# Designing a minibinder for a Chitinophaga FAS1 domain-containing protein

The target is a FAS1 domain-containing protein from Chitinophaga.

Target sequence: MVMLKQLYFWVFATAIFIFACGKDDGDYTSVNAQQVYPGSTYEYLKSNTGRFDSLLLLVDRLKLTDTLKTGQYTLFAPTNASFRFVLENLNAVRKAKNLPPVYLRQADSAQLDTMLTRYVLAKAYNTEDMNYADGIEFTTVRYQYVMNGRRRTTNAEGFVGGGPSYAEYSDTKGSKYNRDWVITSTQSVNLVTTTGIVHVLRDDHAFGFEEFIPRLNK

Starting binder sequence: DEEALEKFMKNPNFKEHIRRLYINMKIIERQLEKISEEDAEKFVKEVAKIFKKFLKDLGNKSVDDAFELVMAQLTEALMEIREVRKKQ

A model of the two together, with the target as the first chain:
């Protein structure tokens, strides 16, 4: 007897209610055309008040400011929602154990560094650079994490793949098997800055590729 | 059961609560697919008990307090699933 179907039915019933009632249209606003910001990636993040505040805090705290002000890098940018999700869950566990909450300002910087490095690639890659059936492999500069980037398209105007492009960005966890990957998607792509390219991740991406809570709940 | 669900749905934070719940359950599902069927069945039963407790807590506590408890329990369950996965 497979109990997983009972879990699926409960989750689907609940999730259908959200998607039927809510407006989560971020994926459909992805733009194929290149957008340009006339400043560095760091300045872009800073200009988007209320969207990348948590990311900026980590960039400054972990000394990635110069990286995002110089050179040519790719940033897969998590939004504030991605950090809020993992912090709220971690702190719900800590509250239940009568432990003080964790904040990004005081959290273990070495652990945060292992996770943040997965969002920065040492070369500028647009979605066309990732336009392969199985995506392309990236190795991060620090810790040598293996990531995968894969361009995807939506359907439009009766053509398969004629709609807006987005990217799947995955932590492979060192596995060649796609089922072992932690896969996320972009909500916007191909923002060109003077110091590289920014792809913004979906708000439902949980920061840390499933390693946030186990690394910080110590 | 029906009264508890109605109370949850009428809460002004309902949309945010359901979003968190959905994302947590998607993550749990992916982790359960990576462990043995025998162990996965044990965790499915554990998660079902967590939701039964949530429904009882909705009758006895505020929605927000009951929701924080269910999120803590689901997060703990996820960490247990990941530990079992590492050992297989």
């Amino acid at each position: 007897m497979v109990m997983l179907k009972q879990l699926y039915f409960w989750v689907f019933a609940t999730a259908i209610f959200i998607f039927a009632c809510g407006k989560d249209d971020g994926d459909y606003t992805s733009v194929n055309a290149q957008q340009v910001y006339p400043g560095s990636t760091y300045e872009y993040l800073k200009s988007n008040t209320g969207r990348f505040d948590s990311l900026l805090l980590l960039v400054d705290r972990l000394k990635l400011t110069d990286t995002l002000k110089t050179g040519q890098y790719t940033l897969f940018a998590p939004t504030n929602a991605s950090f809020r999700f993992v912090l709220e869950n971690l702190n719900a566990v800590r509250k239940a154990k009568n432990l003080p909450p964790v904040y990004l300002r005081q959290a273990d910087s070495a652990q945060l560094d292992t996770m943040l490095t997965r969002y920065v690639l040492a070369k500028a890659y647009n979605t066309e650079d990732m336009n392969y059936a199985d995506g392309i492999e990236f190795t991060t500069v620090r810790y040598q994490y293996v990531m995968n980037g894969r361009r995807r398209t939506t359907n439009a105007e009766g053509f398969v793949g004629g709609g807006p492009s987005y990217a799947e960005y995955s932590d492979t966890k060192g596995s060649k098997y796609n089922r072992d990957w932690v896969i996320t998607s972009t909500q916007s792509v191909n923002l060109v800055t003077t110091t590289g390219i920014v792809h913004v991740l979906r708000d439902d991406h949980a920061f840390g590729f499933e390693e946030f809570i186990p690394r910080l709940n110590k | 059961d029906e009264e508890a669900l109605e109370k949850f749905m009428k809460n002004p934070n309902f949309k945010e609560h359901i979003r968190r719940l959905y994302i947590n359950m998607k993550i749990i599902e992916r982790q359960l697919e990576k462990i043995s069927e025998e162990d996965a069945e044990k965790f499915v039963k554990e998660v079902a008990k967590i939701f039964k407790k949530f429904l009882k807590d909705l009758g006895n506590k505020s929605v927000d307090d009951a929701f924080e408890l269910v999120m803590a329990q689901l997060t703990e369950a996820l960490m247990e699933i990941r530990e079992v996965r590492k050992k297989q």

Every structure and effect described here is computed, not measured.

## R20->K and M79->Q

Is the binder weaker or stronger with R20->K and M79->Q?

Prediction: Much weaker. In the binder's second helix, R20 lies against target F85 and E88, forming a salt bridge with E88 and a hydrogen bond with N89. Lysine keeps the bridge but loses the hydrogen bond. In the fourth helix, M79 rests on target I213, which the more polar glutamine only grazes. The binder also shifts, and either substitution could be responsible.

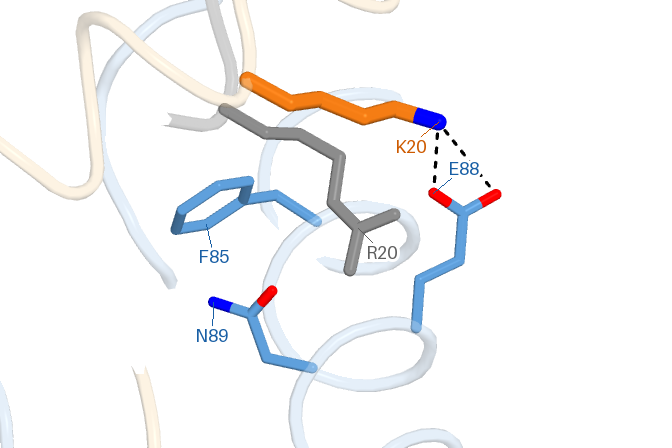
R20->K beside target F85, E88 and N89, with the old side chain gray, the new one orange and target residues blue. Here and below, any dashes link polar atoms that lie close in one sampled model; the text counts only contacts that most of the models share.

## M71->R

Does M71->R give better affinity than the working design, still the starting sequence?

Prediction: No, poorer affinity. M71, in the fourth helix, just brushes target N89 and A92. Arginine presses against E88 and N89, but the binder moves and loses contacts with target V11, T14 and F17. A long, charged side chain here may disturb the fit elsewhere.

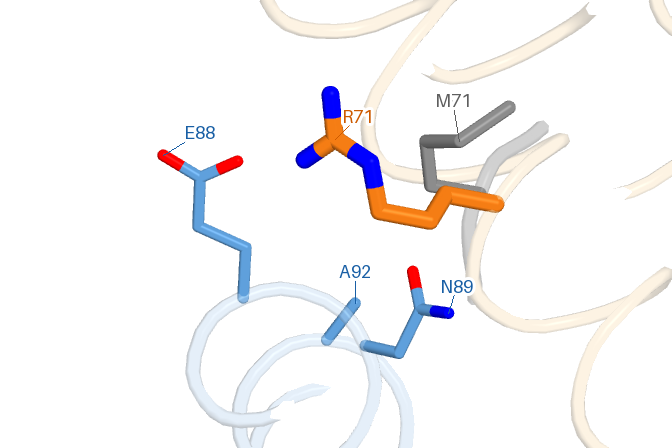
M71->R with target E88, N89 and A92.

## M71->S

Is M71->S likely to improve, impair or maintain binding?

Prediction: It likely maintains binding. Serine skims target N89 and A92 as methionine does. This suggests that methionine contributes little, and that arginine's cost comes from what it adds. The working design keeps M71.

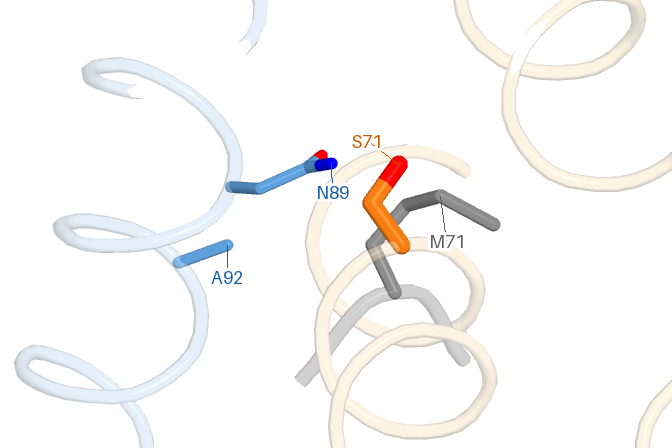
M71->S with target N89 and A92.

## E76->V

Which direction does binding move with E76->V?

Prediction: Downward. E76, in the fourth helix, touches target V93 and forms a salt bridge with K97. Valine preserves the V93 contact but has no charge to offer K97, which probably explains the decline.

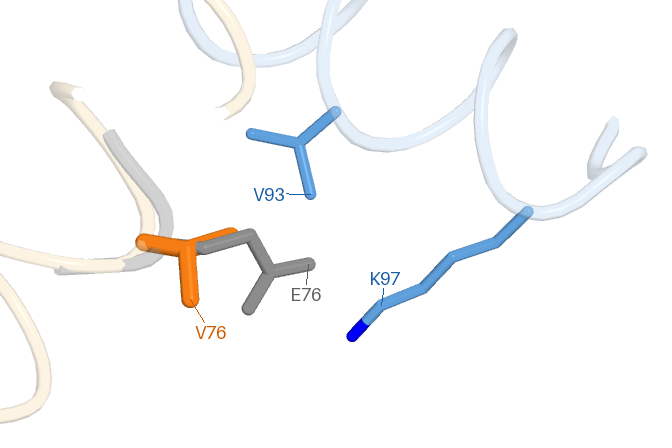
E76->V with target V93 and K97.

## F14->D

What does F14->D do to the interaction with the target?

Prediction: It loosens the interaction greatly. F14, in the second helix, lies against target F17, whereas aspartate finds no lasting partner. Binder I18 and Y22 also lose contacts along the same target helix. A small, charged side chain seems a poor replacement for an aromatic ring on this hydrophobic surface.

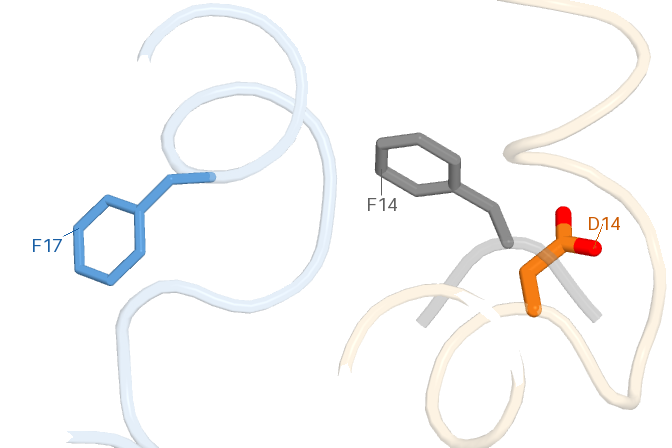
F14->D with target F17.

## K15->W

Does K15->W improve binding to the target?

Prediction: No, it is roughly neutral. K15, in the second helix, lightly touches target G22 and K23. Tryptophan settles against F17 and C21, but other contacts disappear, including a salt bridge from binder R19 to target D24. Gains and losses may cancel, and the starting sequence remains the working design.

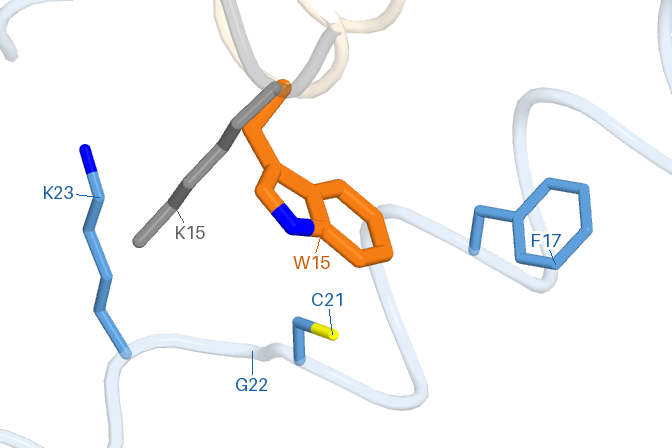
K15->W with target F17, C21, G22 and K23.

## V47->I and F51->K

Is the binder weaker or stronger with V47->I and F51->K?

Prediction: Stronger. Both positions are in the third helix, where V47 grazes target L7 and F51 leans on W10. Neither replacement holds a consistent target contact in this model, so the local contacts do not explain the gain. Farther away, binder R85 acquires a salt bridge with target E210, which may help. Both substitutions enter the working design.

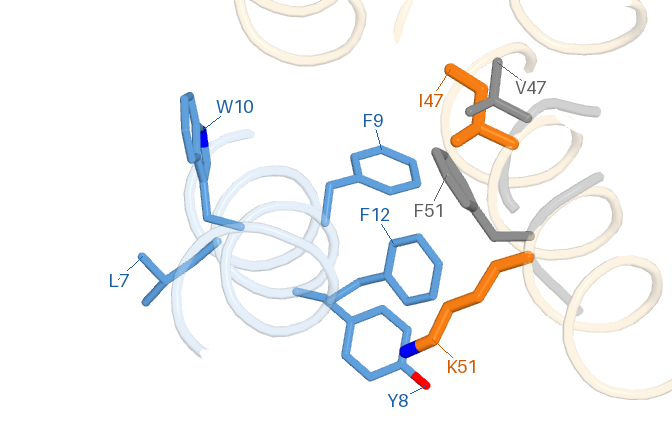
F51->K and V47->I with target L7, Y8, F9, W10 and F12.

## K51->F and R82->K

Do K51->F and R82->K give better affinity than the working design?

Prediction: No, about equal affinity. The restored phenylalanine, like K51, makes no dependable contact with the target. In the fourth helix, lysine preserves R82's salt bridge to target E210 and forms a hydrogen bond to that residue's backbone. The binder repositions, and its R30 replaces R85 as another partner for E210. Keeping positive charge here may be what matters. Neither substitution is carried forward.

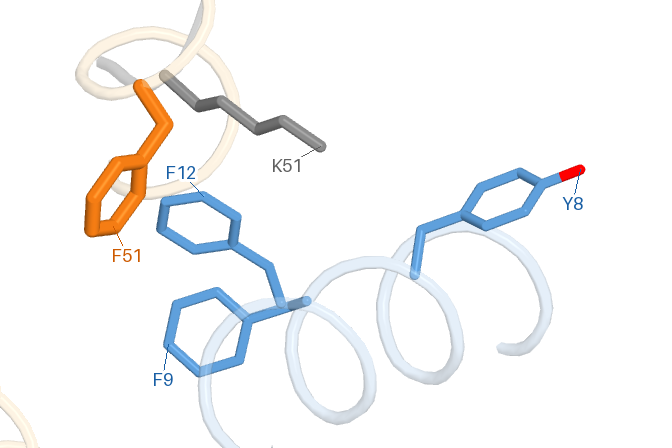
K51->F with target Y8, F9 and F12.

## I23->L

Is I23->L likely to improve, impair or maintain binding?

Prediction: It likely improves binding. I23, in the second helix, contacts target F85 and D204. Leucine keeps only F85, and binder R20 also comes away from that ring. Leucine generally suits helices better than isoleucine, and moving a nonpolar group away from charged D204 might help, though the contacts alone do not establish the cause. L23 joins the working design.

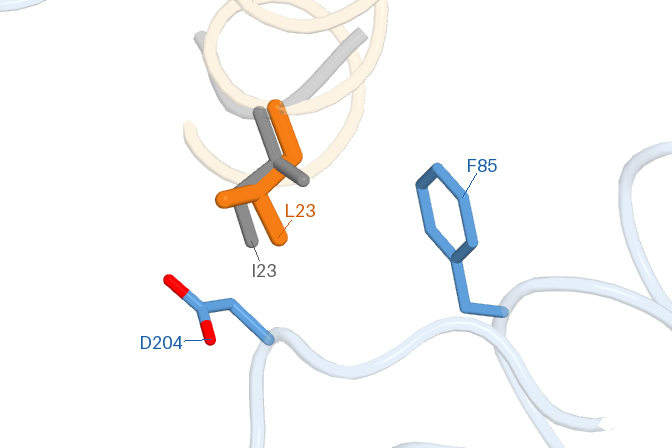
I23->L with target F85 and D204.

## E68->Q and R82->M

Which direction does binding move with E68->Q and R82->M?

Prediction: Sharply downward. At position 68, in the fourth helix, both side chains merely skim target A92. Methionine cannot reproduce R82's salt bridge to target E210, and binder R85 loses its bridge too, although R30 gains one. The missing charge at 82 is the likelier cause, but the pairing prevents a firm assignment.

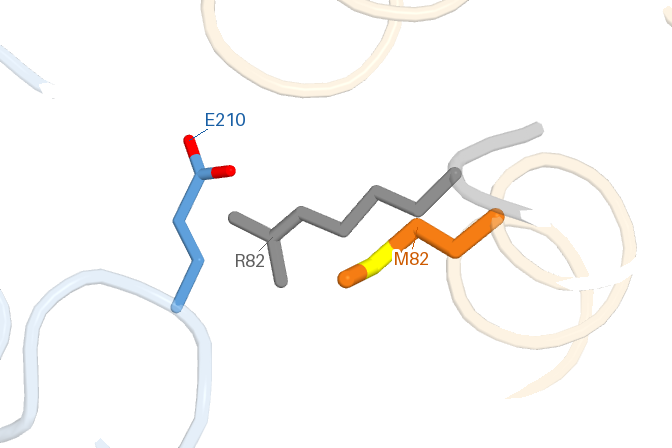
R82->M with target E210.

## I18->A

What does I18->A do to the interaction with the target?

Prediction: Nothing notable; the interaction holds. Binder I18, in the second helix, nestles against target T14, F17 and I18, and the shorter alanine gives up those contacts. A residue can evidently look well seated yet contribute little. The working design keeps isoleucine.

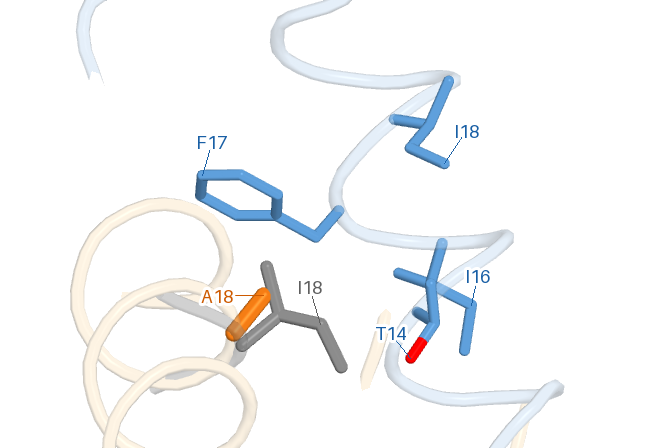
I18->A with target T14, I16, F17 and I18.

## A72->G

Does A72->G improve binding to the target?

Prediction: No, it makes little difference. The methyl group of A72, in the fourth helix, meets target A92 and V93. Glycine leaves only a faint touch, so this small hydrophobic contact appears dispensable. A72 stays.

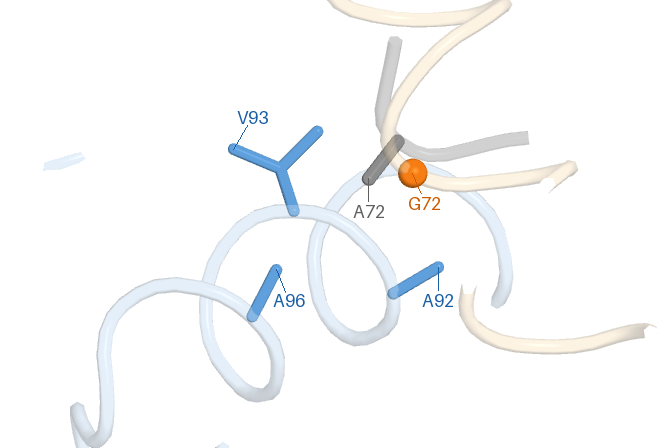
A72->G with target A92, V93 and A96.

## K51->R

Is the binder weaker or stronger with K51->R?

Prediction: Neither. In the model of the current working design, K51 reaches target W10. Arginine loses that contact and the binder shifts, apparently without cost. Position 51 seems tolerant, and lysine is retained.

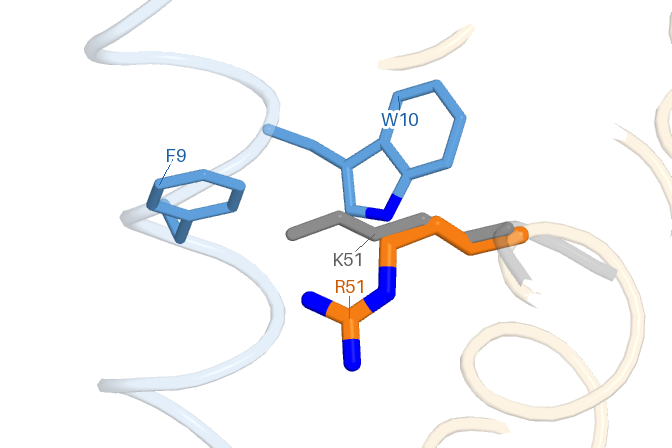
K51->R with target F9 and W10.

## R20->K and R82->N

Do R20->K and R82->N give better affinity than the working design?

Prediction: No, far poorer affinity. Lysine at 20 keeps the salt bridge to target E88 and touches F85, but loses arginine's hydrogen bonds to N89 and the E88 backbone. Asparagine at 82 abandons target E210 and only brushes P214. The binder moves, and its R85 also parts from E210. Both substitutions plausibly hurt, but their shares cannot be separated.

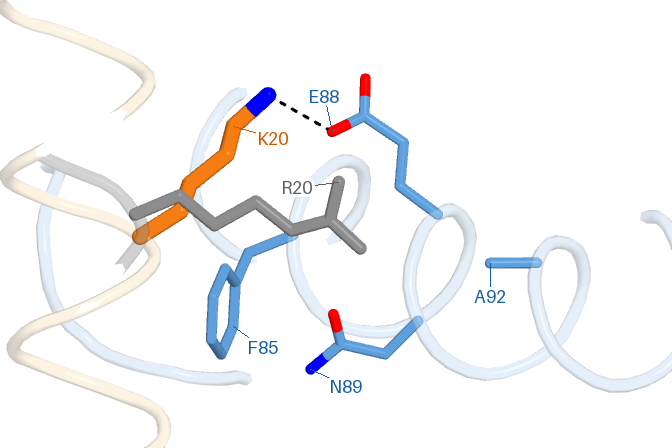
R20->K with target F85, E88, N89 and A92.

## I18->Y

Is I18->Y likely to improve, impair or maintain binding?

Prediction: It likely maintains binding. Tyrosine keeps isoleucine's contact with target T14 but not those with F17 and I18, and the binder settles differently. Together with the alanine result, this suggests that position 18 accepts a wide range of sizes. The working design is unchanged.

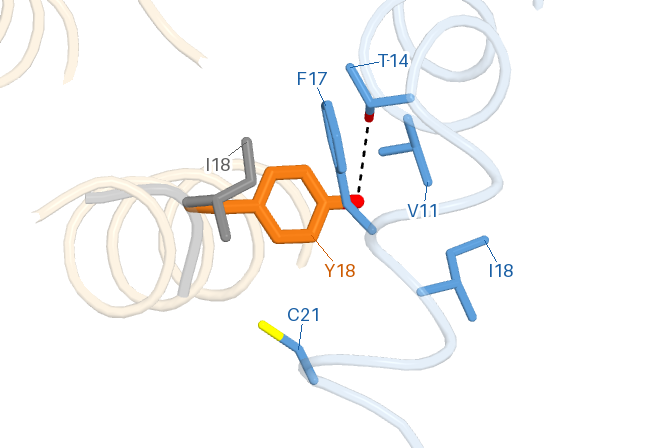
I18->Y with target V11, T14, F17, I18 and C21.

## What this target wants from a binder

The best design carries I23->L, V47->I and F51->K. It is predicted to bind more strongly than the starting sequence, and its interface is modelled with confidence.

Final binder sequence: DEEALEKFMKNPNFKEHIRRLYLNMKIIERQLEKISEEDAEKFVKEIAKIKKKFLKDLGNKSVDDAFELVMAQLTEALMEIREVRKKQ

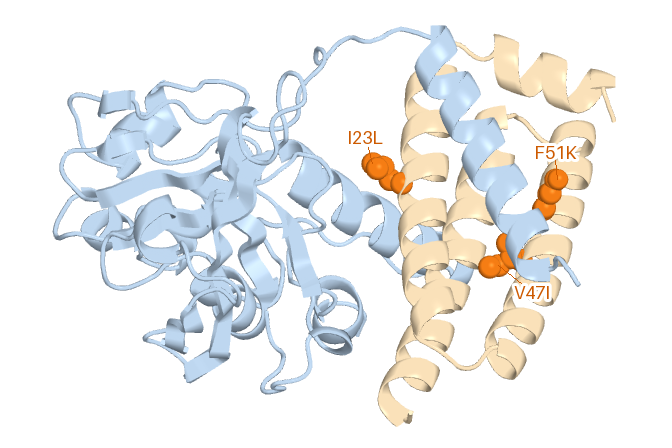
The whole final complex, with the target pale blue, the binder pale orange and side chains that differ from the start as orange spheres.

The predictions favor hydrophobic contact with the target helix bearing W10 and F17, especially from binder F14, and leucine over isoleucine at binder position 23, against target F85. They also favor I47 and K51 as a pair. Both reach target W10 in the final model, though neither can be credited alone.

Elsewhere, the predictions favor complementary charges: an acidic residue at binder 76 for target K97, arginine at 20 for target E88 and N89, and arginine or lysine at 82 for target E210. The evidence for 20 and 82 is less direct, since each changes only alongside another substitution.

Binder positions 15, 18, 51 and 72 tolerate the replacements tried, and 71 accepts serine. The models argue against aspartate at 14, arginine at 71 and valine at 76, and probably against lysine at 20 or an uncharged side chain at 82.